The surface this binder covers is almost entirely helical. One stretch offers leucines and a tryptophan among lysines and an arginine, and another presents a second tryptophan near an isoleucine and an aspartate. The target is an RNA polymerase sigma-70 region 4 domain-containing protein from Acinetobacter, and the binder is a nanobody.

Target sequence: MEQNLPTTAEKLKQKSAERKQWLLDNQHALLSHDLTIKEISQKFNLTQSQIKWARIDLKKLLNIPKKPLAIVWVRAHQADLEQLSHVELQNKYQMTQGQVRHALRVLKKLKQNET

Starting nanobody: QVQLQESGGGLVQAGGSLRLSCAASGGSIEYLVMAWFRQAPGKAREFAAGISSLADYTDYEDSVKGRFTISRDNAKNTMYLQMNSLKPEDTAVYYCAAVDGVISSRPDNPSDINYWGKGTQVTVSS

Modelled complex:
């Protein structure tokens, strides 16, 4: 019995997920302050244009909140949310005041459910 | 298969503006590098503008920088090219193009393209 082959739409979604994971797995090298673009290009055996686009996409990916107010993000940053002022949180995480308030609301809900 | 369909071409006076649209079906453009290529009479099909899949980083051929703006609306699965200050040398068939690779850059050559639209004619009269 043959397995179902992925549709074009499924293949595109899979390729997008692979790119995102590759960017995350290699973020330290791609964003290194110790290496030039040429050196990063040689490390990955990619053109400098490919590295430039990868760095741009990675910076977007790291700054796009995958729901930065989602449960996973809030749990990972709970100590800072409990200890830092709103202004400090905005500056450290490049968040708006509204995003900070939402994150704190999510944290409060999480603590209530755990109690 | 991704299918691309351009619209918005036509005849316009020099100095005028047009907005091209590229509607996609069979796959989401949010996963694609999207581009516009153009082919003037008697010339090769050449890159004009591109937009990256994640950051919406845009890049342009030098001759159109500052006059053309590429954009996309992922909710409508549609890419756009706003063309301002049009010149007779902008006369060409404009093609919607897409790349579905994991590693991407500006698609400088037609051979880099995985999916093509049928093209729309833009004619700029003096």
């Amino acid at each position: 019995m043959e397995q179902n082959l992925p549709t074009t739409a499924e293949k595109l979604k899979q390729k997008s997920a692979e790119r995102k994971q590759w960017l995350l797995d290699n973020q330290h090298a791609l964003l290194s302050h110790d290496l030039t673009i040429k050196e990063i290009s040689q490390k990955f055996n990619l053109t400098q244009s490919q590295i430039k686009w990868a760095r741009i996409d990675l910076k977007k990916l790291l700054n796009i909140p995958k729901k930065p107010l989602a449960i996973v993000w809030v749990r990972a940053h709970q100590a800072d949310l409990e200890q830092l002022s709103h202004v400090e949180l905005q500056n450290k995480y490049q968040m708006t005041q509204g995003q900070v308030r939402h994150a704190l609301r999510v944290l409060k809900k999480l603590k209530q459910n755990e109690t | 298969q991704v299918q691309l369909q351009e619209s918005g071409g036509g005849l316009v006076q020099a100095g005028g503006s047009l907005r091209l649209s590229c509607a996609a079906s069979g796959g989401s453009i949010e996963y694609l590098v999207m581009a516009w290529f153009r082919q003037a009479p008697g010339k090769a099909r050449e890159f004009a503008a591109g937009i990256s899949s994640l950051a919406d980083y845009t890049d342009y051929e030098d001759s159109v920088k500052g006059r053309f703006t590429i954009s996309r609306d992922n909710a409508k699965n549609t890419m756009y090219l706003q063309m301002n200050s049009l010149k007779p040398e902008d006369t060409a068939v404009y093609y919607c193009a897409a790349v579905d690779g994991v590693i991407s850059s500006r698609p400088d050559n037609p051979s880099d393209i995985n999916y093509w639209g049928k093209g729309t004619q833009v004619t700029v009269s003096s």

All structures and binding outcomes here are computed predictions, not measurements. Numbering is sequential along each chain, without an antibody scheme. Each step mutates the template, meaning the best design so far, and is compared with it.

The first step changes leucine 32 to phenylalanine in the binder's CDR1, and the predicted interaction with the target suffers greatly. Leucine rests against target Leu12, whereas the variant cannot be placed reliably. An aromatic ring may be too bulky for this meeting of aliphatic side chains.

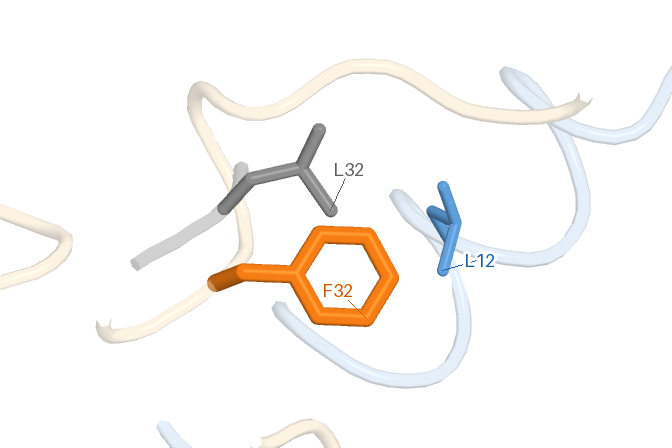
Leucine 32 to phenylalanine beside target Leu12, with the old side chain gray, the new one orange and the target's residues blue. Throughout, dashed lines are the polar contacts of just the one model drawn; the text goes by what most predictions agree on, which may be fewer bonds.

For serine 105 to threonine with tyrosine 115 to histidine, both in CDR3, the computed outcome is a large loss. Ser105 lies against target Ser49 and Gln50, while Tyr115 only grazes target Leu12. The variant has no dependable pose, and neither mutation can be blamed separately.

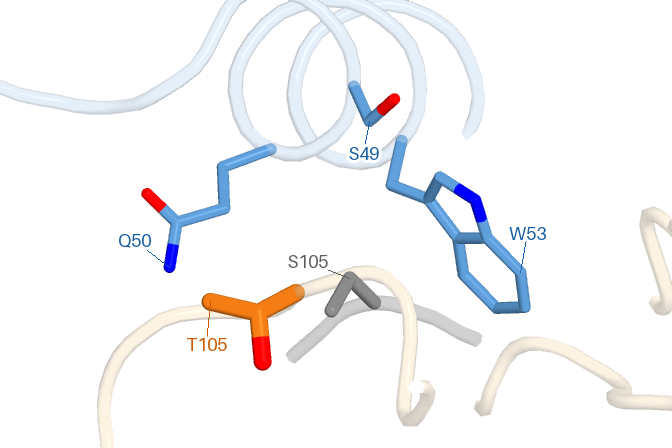
Serine 105 to threonine, with target Ser49, Gln50 and Trp53.

Bearing valine 102 to proline in CDR3, the binder is expected to bind far less strongly. Valine nestles among target Lys15, Glu18 and Arg19, and its backbone hydrogen-bonds to Arg19. Proline lacks an amide hydrogen and restricts the backbone, which could explain why no clear binding mode emerges.

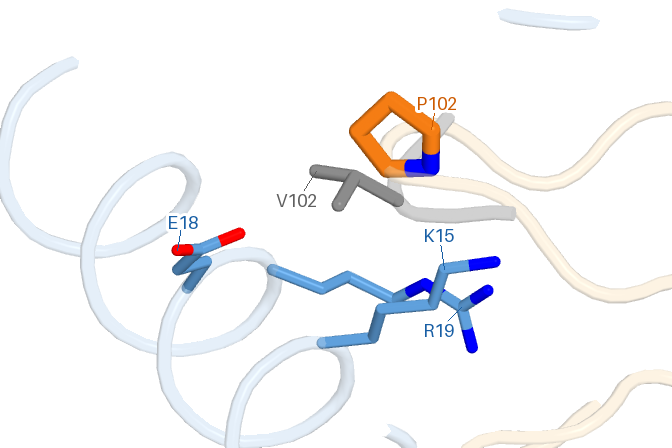
Valine 102 to proline, with target Lys15, Glu18 and Arg19.

Serine 104 to leucine in CDR3 is assessed next, and the variant is predicted to bind less strongly than the template. Serine brushes target Arg19, Gln50 and Trp53. Leucine's contacts are uncertain, but a larger, nonpolar group may sit poorly among these partly polar neighbors.

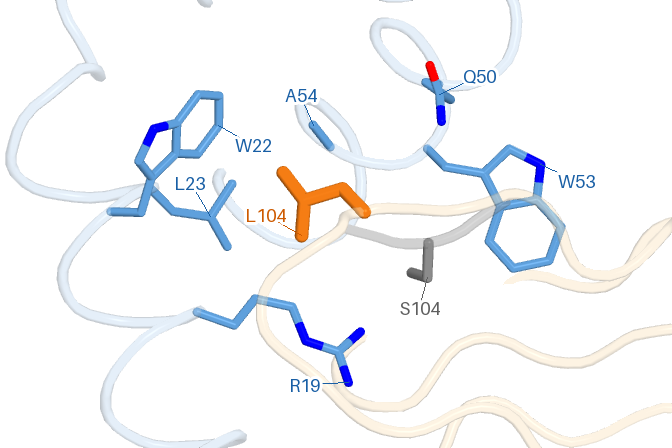
Serine 104 to leucine amid target residues including Arg19, Trp22, Gln50 and Trp53.

With glycine 27 to lysine in CDR1, the modelled interaction suffers badly. Glycine just reaches target Ala9 and Leu12, and the variant finds no convincing placement. The loop may need glycine's flexibility, or may have no room for a long side chain.

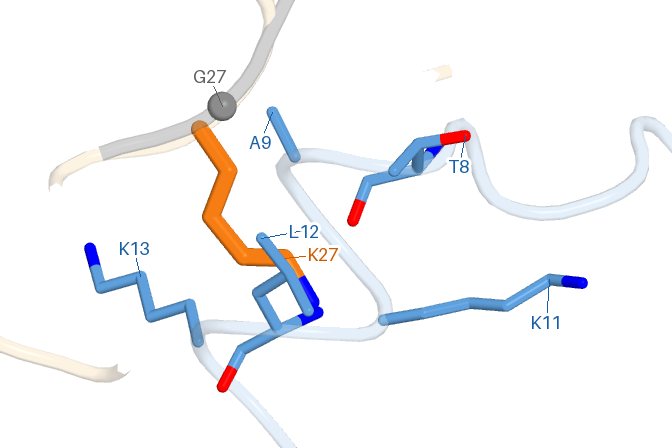
Glycine 27 to lysine, laid onto the earlier design's pose, near target Thr8, Ala9, Lys11, Leu12 and Lys13.

The predicted outcome for serine 53 to arginine in CDR2, together with valine 102 to proline, is a heavy loss. Ser53 makes only glancing contact with target Arg19 and Asp57, and the variant's contacts cannot be assigned. Since the proline alone is already very damaging, this step says little about the arginine.

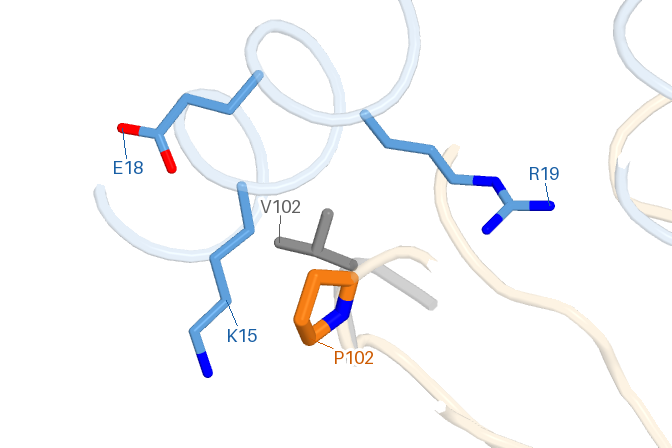
Valine 102 to proline in the double mutant, with target Lys15, Glu18 and Arg19.

Carrying glycine 27 to phenylalanine in CDR1 and aspartate 100 to glutamate in CDR3, the binder is expected to bind much less strongly. Asp100 leans on target Leu12 and forms a salt bridge with target Lys15. Glutamate keeps the charge but extends its reach, while phenylalanine adds bulk where glycine has none. Either could account for the lack of a settled pose.

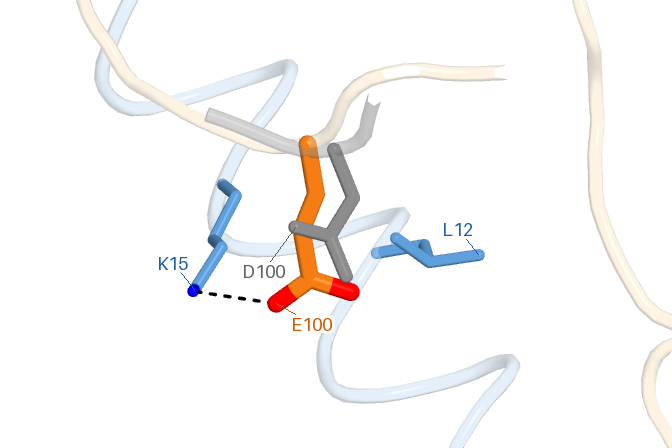
Aspartate 100 to glutamate, with target Leu12 and Lys15.

Tyrosine 31 to isoleucine in CDR1 is assessed with serine 105 to glycine, and predicted binding is weaker than the template's. Tyrosine spans target Leu12, Lys13 and Ser16, of which isoleucine keeps only Ser16. Gly105 loosens the contact with target Ser49 and Gln50, while binder Ser53 gains a hydrogen bond to target Asp57. Losing the ring's coverage is a plausible cause, though the pairing leaves this open.

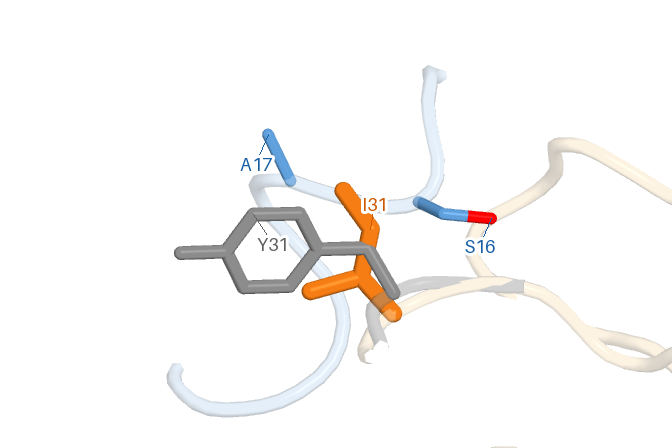
Tyrosine 31 to isoleucine, with the old binder laid onto the new pose, near target Ser16 and Ala17.

After leucine 54 to phenylalanine in CDR2, the computed interaction is essentially unaffected. The ring keeps leucine's contacts with target Lys20 and Asp57 and adds Leu61, and binder Ala55 now presses against target Asp57. Extra contact brings no evident advantage, so the template keeps its leucine.

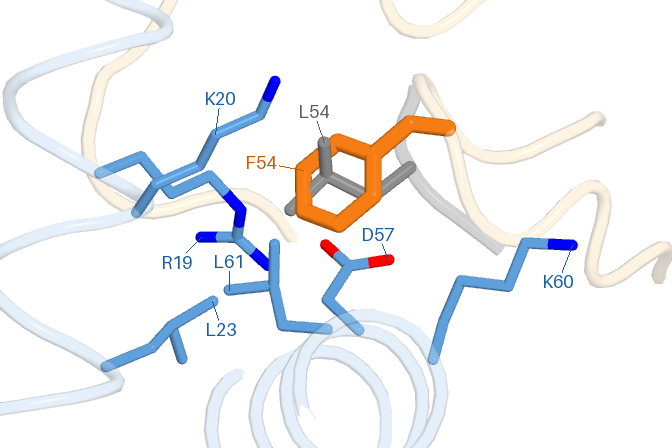
Leucine 54 to phenylalanine among target residues including Lys20, Asp57 and Leu61.

For serine 53 to glycine combined with leucine 54 to phenylalanine, the modelled outcome is a large loss. The template's contacts around target Lys20 and Asp57 give way to an uncertain pose. Because the phenylalanine alone is neutral, the glycine is implicated, by itself or in combination, perhaps through making CDR2 too mobile.

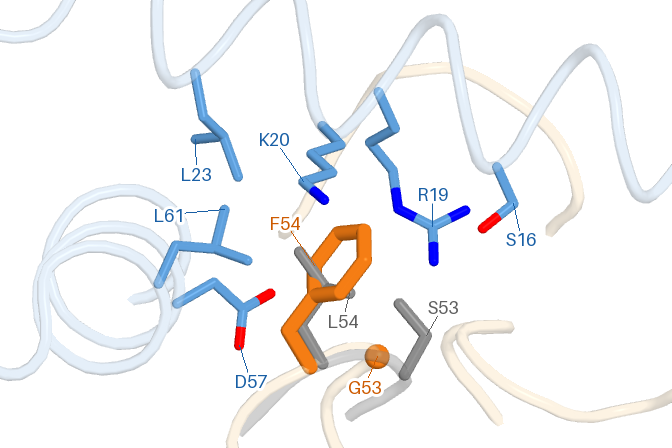
Serine 53 to glycine and leucine 54 to phenylalanine, near target residues including Arg19, Lys20 and Asp57.

Bearing serine 52 to alanine in CDR2, the binder is predicted to bind far less strongly. Serine sits against target Trp53, and the variant has no trustworthy placement. Only a hydroxyl is removed, which suggests a polar role that the template's packing contact does not reveal.

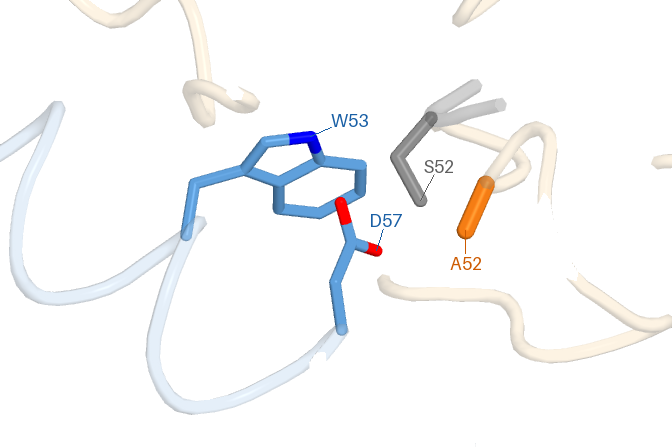
Serine 52 to alanine, with target Trp53 and Asp57.

When serine 52 to glycine is assessed, the variant is expected to bind less strongly than the template. Again the hydroxyl beside target Trp53 is gone and the pose is unresolved. The contacts do not explain why glycine costs less than alanine.

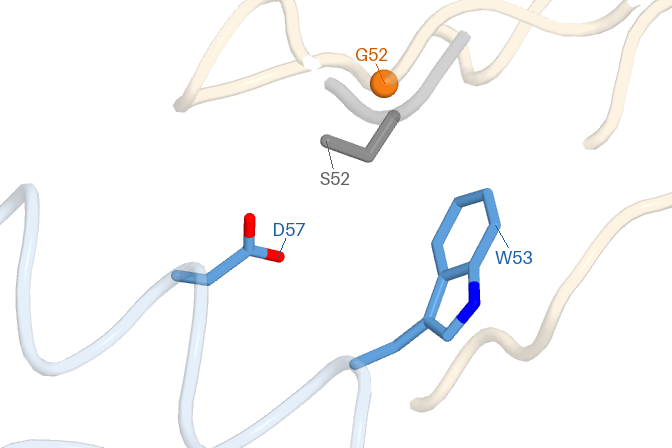
Serine 52 to glycine, with target Trp53 and Asp57.

With tyrosine 31 to alanine, the predicted interaction suffers severely. No reliable complex emerges, and a methyl group could hardly cover target Leu12, Lys13 and Ser16 as the ring does. This single mutation supports the inference that tyrosine's broad face matters.

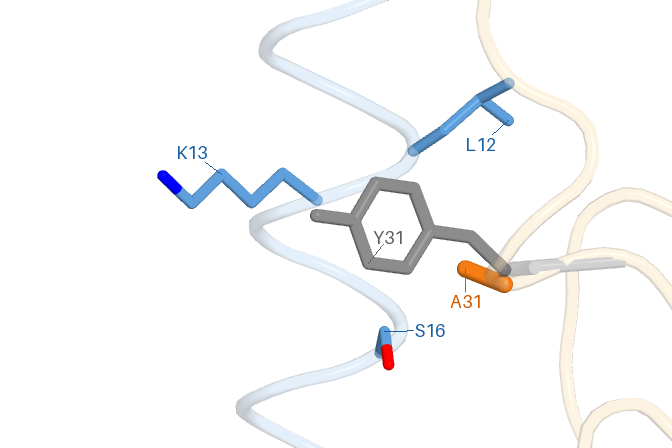
Tyrosine 31 to alanine, laid onto the earlier design's pose, with target Leu12, Lys13 and Ser16.

The computed outcome for arginine 106 to proline in CDR3 is a loss. Arginine lies against target Trp53, an aromatic partner well suited to its long, cationic side chain. The variant's placement is unclear; proline may both remove that contact and bend the loop.

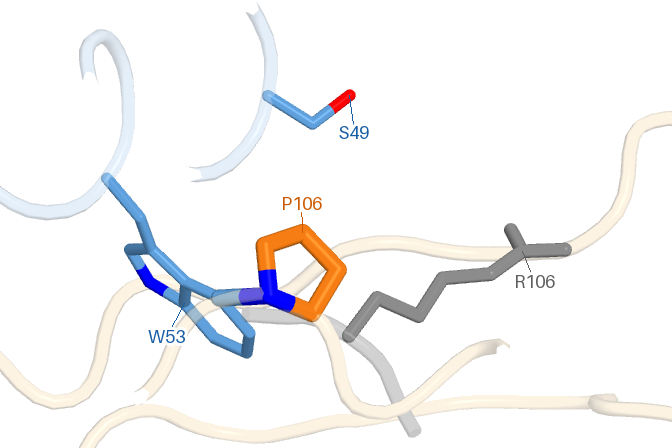
Arginine 106 to proline, with target Ser49 and Trp53.

Carrying serine 53 to arginine and serine 105 to glycine, the binder is predicted to bind more strongly. Arg53 packs against target Arg19, which serine only skims, although this brings like charges close. Gly105 retains just a light touch on target Ser49, Gln50 and Trp53, and binder Val33 loses its contact with that tryptophan.

Arginines can stack despite their charge, and glycine may let CDR3 relax, but neither mutation is tested alone. Their earlier appearances in losing pairs may reflect their partners there. Both are carried forward in the new template.

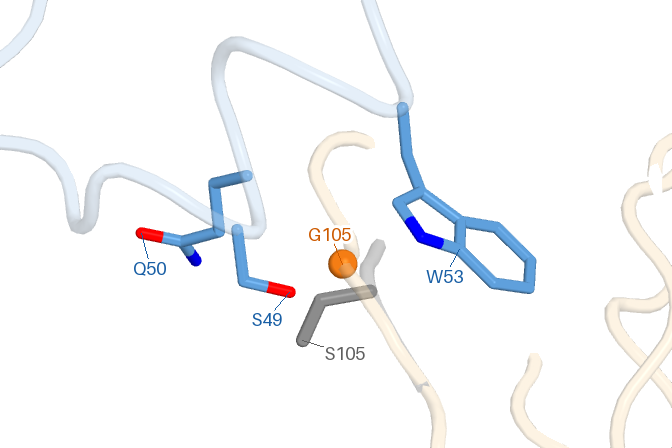
Serine 105 to glycine, with target Ser49, Gln50 and Trp53.

Alanine 55 to glycine in CDR2 is assessed on this template, and modelled binding is far weaker. Alanine fits against target Ile56 and Lys60 and hydrogen-bonds through its backbone to Asp57, whereas glycine holds no consistent contact. Binder Leu54 also trades its packing on target Asp57 for Lys60. The methyl group probably both fills space and steadies the turn, and alanine stays.

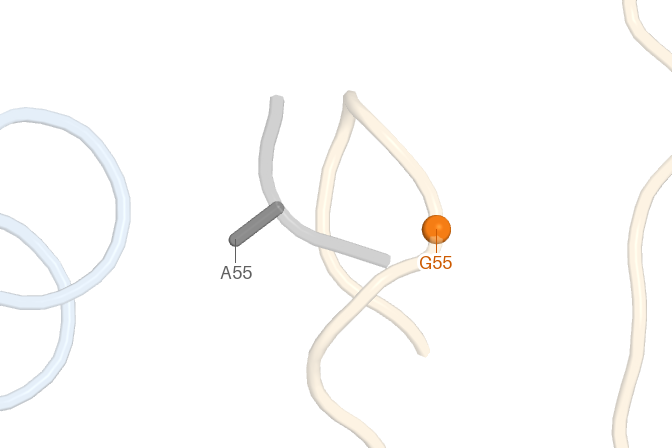
Alanine 55 to glycine, with the old binder laid onto the new pose and no target residue near enough to draw.

With leucine 54 to isoleucine, the predicted interaction benefits. In the current template, leucine contacts target Lys20 and Asp57 and makes a backbone hydrogen bond to the latter. Isoleucine no longer shows that bond, but keeps the packing and extends it to target Lys60. Its branching nearer the backbone may fit the lysines' hydrocarbon stems better; shape seems to count for more than bulk, given phenylalanine's neutral result on the earlier template. The mutation is kept.

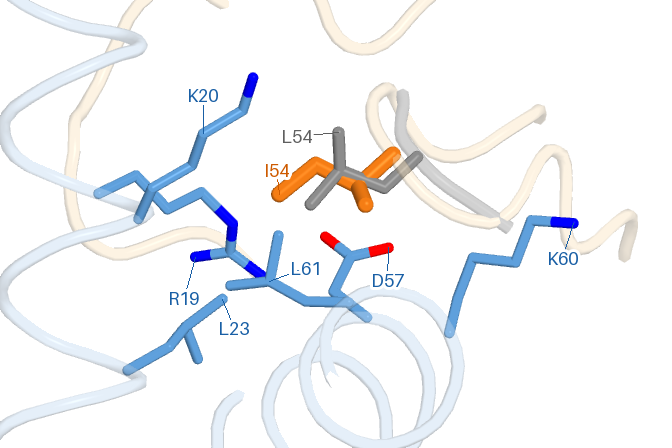
Leucine 54 to isoleucine among target residues including Lys20, Asp57 and Lys60.

The best design overall combines serine 53 to arginine, leucine 54 to isoleucine and serine 105 to glycine. It is predicted to bind far better than the starting nanobody, with moderate confidence in the modelled interface.

Final nanobody: QVQLQESGGGLVQAGGSLRLSCAASGGSIEYLVMAWFRQAPGKAREFAAGISRIADYTDYEDSVKGRFTISRDNAKNTMYLQMNSLKPEDTAVYYCAAVDGVISGRPDNPSDINYWGKGTQVTVSS

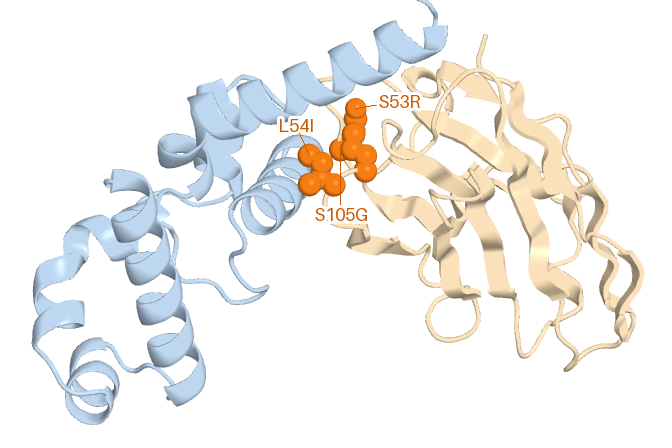
The whole final complex, with the target pale blue, the binder pale orange and the side chains that differ from the start as orange spheres.

Against this target, the predictions favor a binder that engages both helical stretches. Around target Leu12, they favor a broad aromatic ring at binder position 31 and leucine over phenylalanine at 32. Binder Asp100 pairs with target Lys15, Val102 supplies packing and a backbone hydrogen bond at target Arg19, and Ile103, never varied, covers target Trp22 and Leu46.

Around target Trp53 and Asp57, they favor a small hydroxyl-bearing residue at binder position 52, which hydrogen-bonds to Asp57 in the final model, along with isoleucine at 54 and alanine at 55. Binder Tyr57 and Arg106 lie against the tryptophan, and binder Arg53 and Gly105 are supported only as a pair. The predictions argue against proline at binder positions 102 and 106, large side chains at 27 and 104, and trimming those at 31, 52 and 55.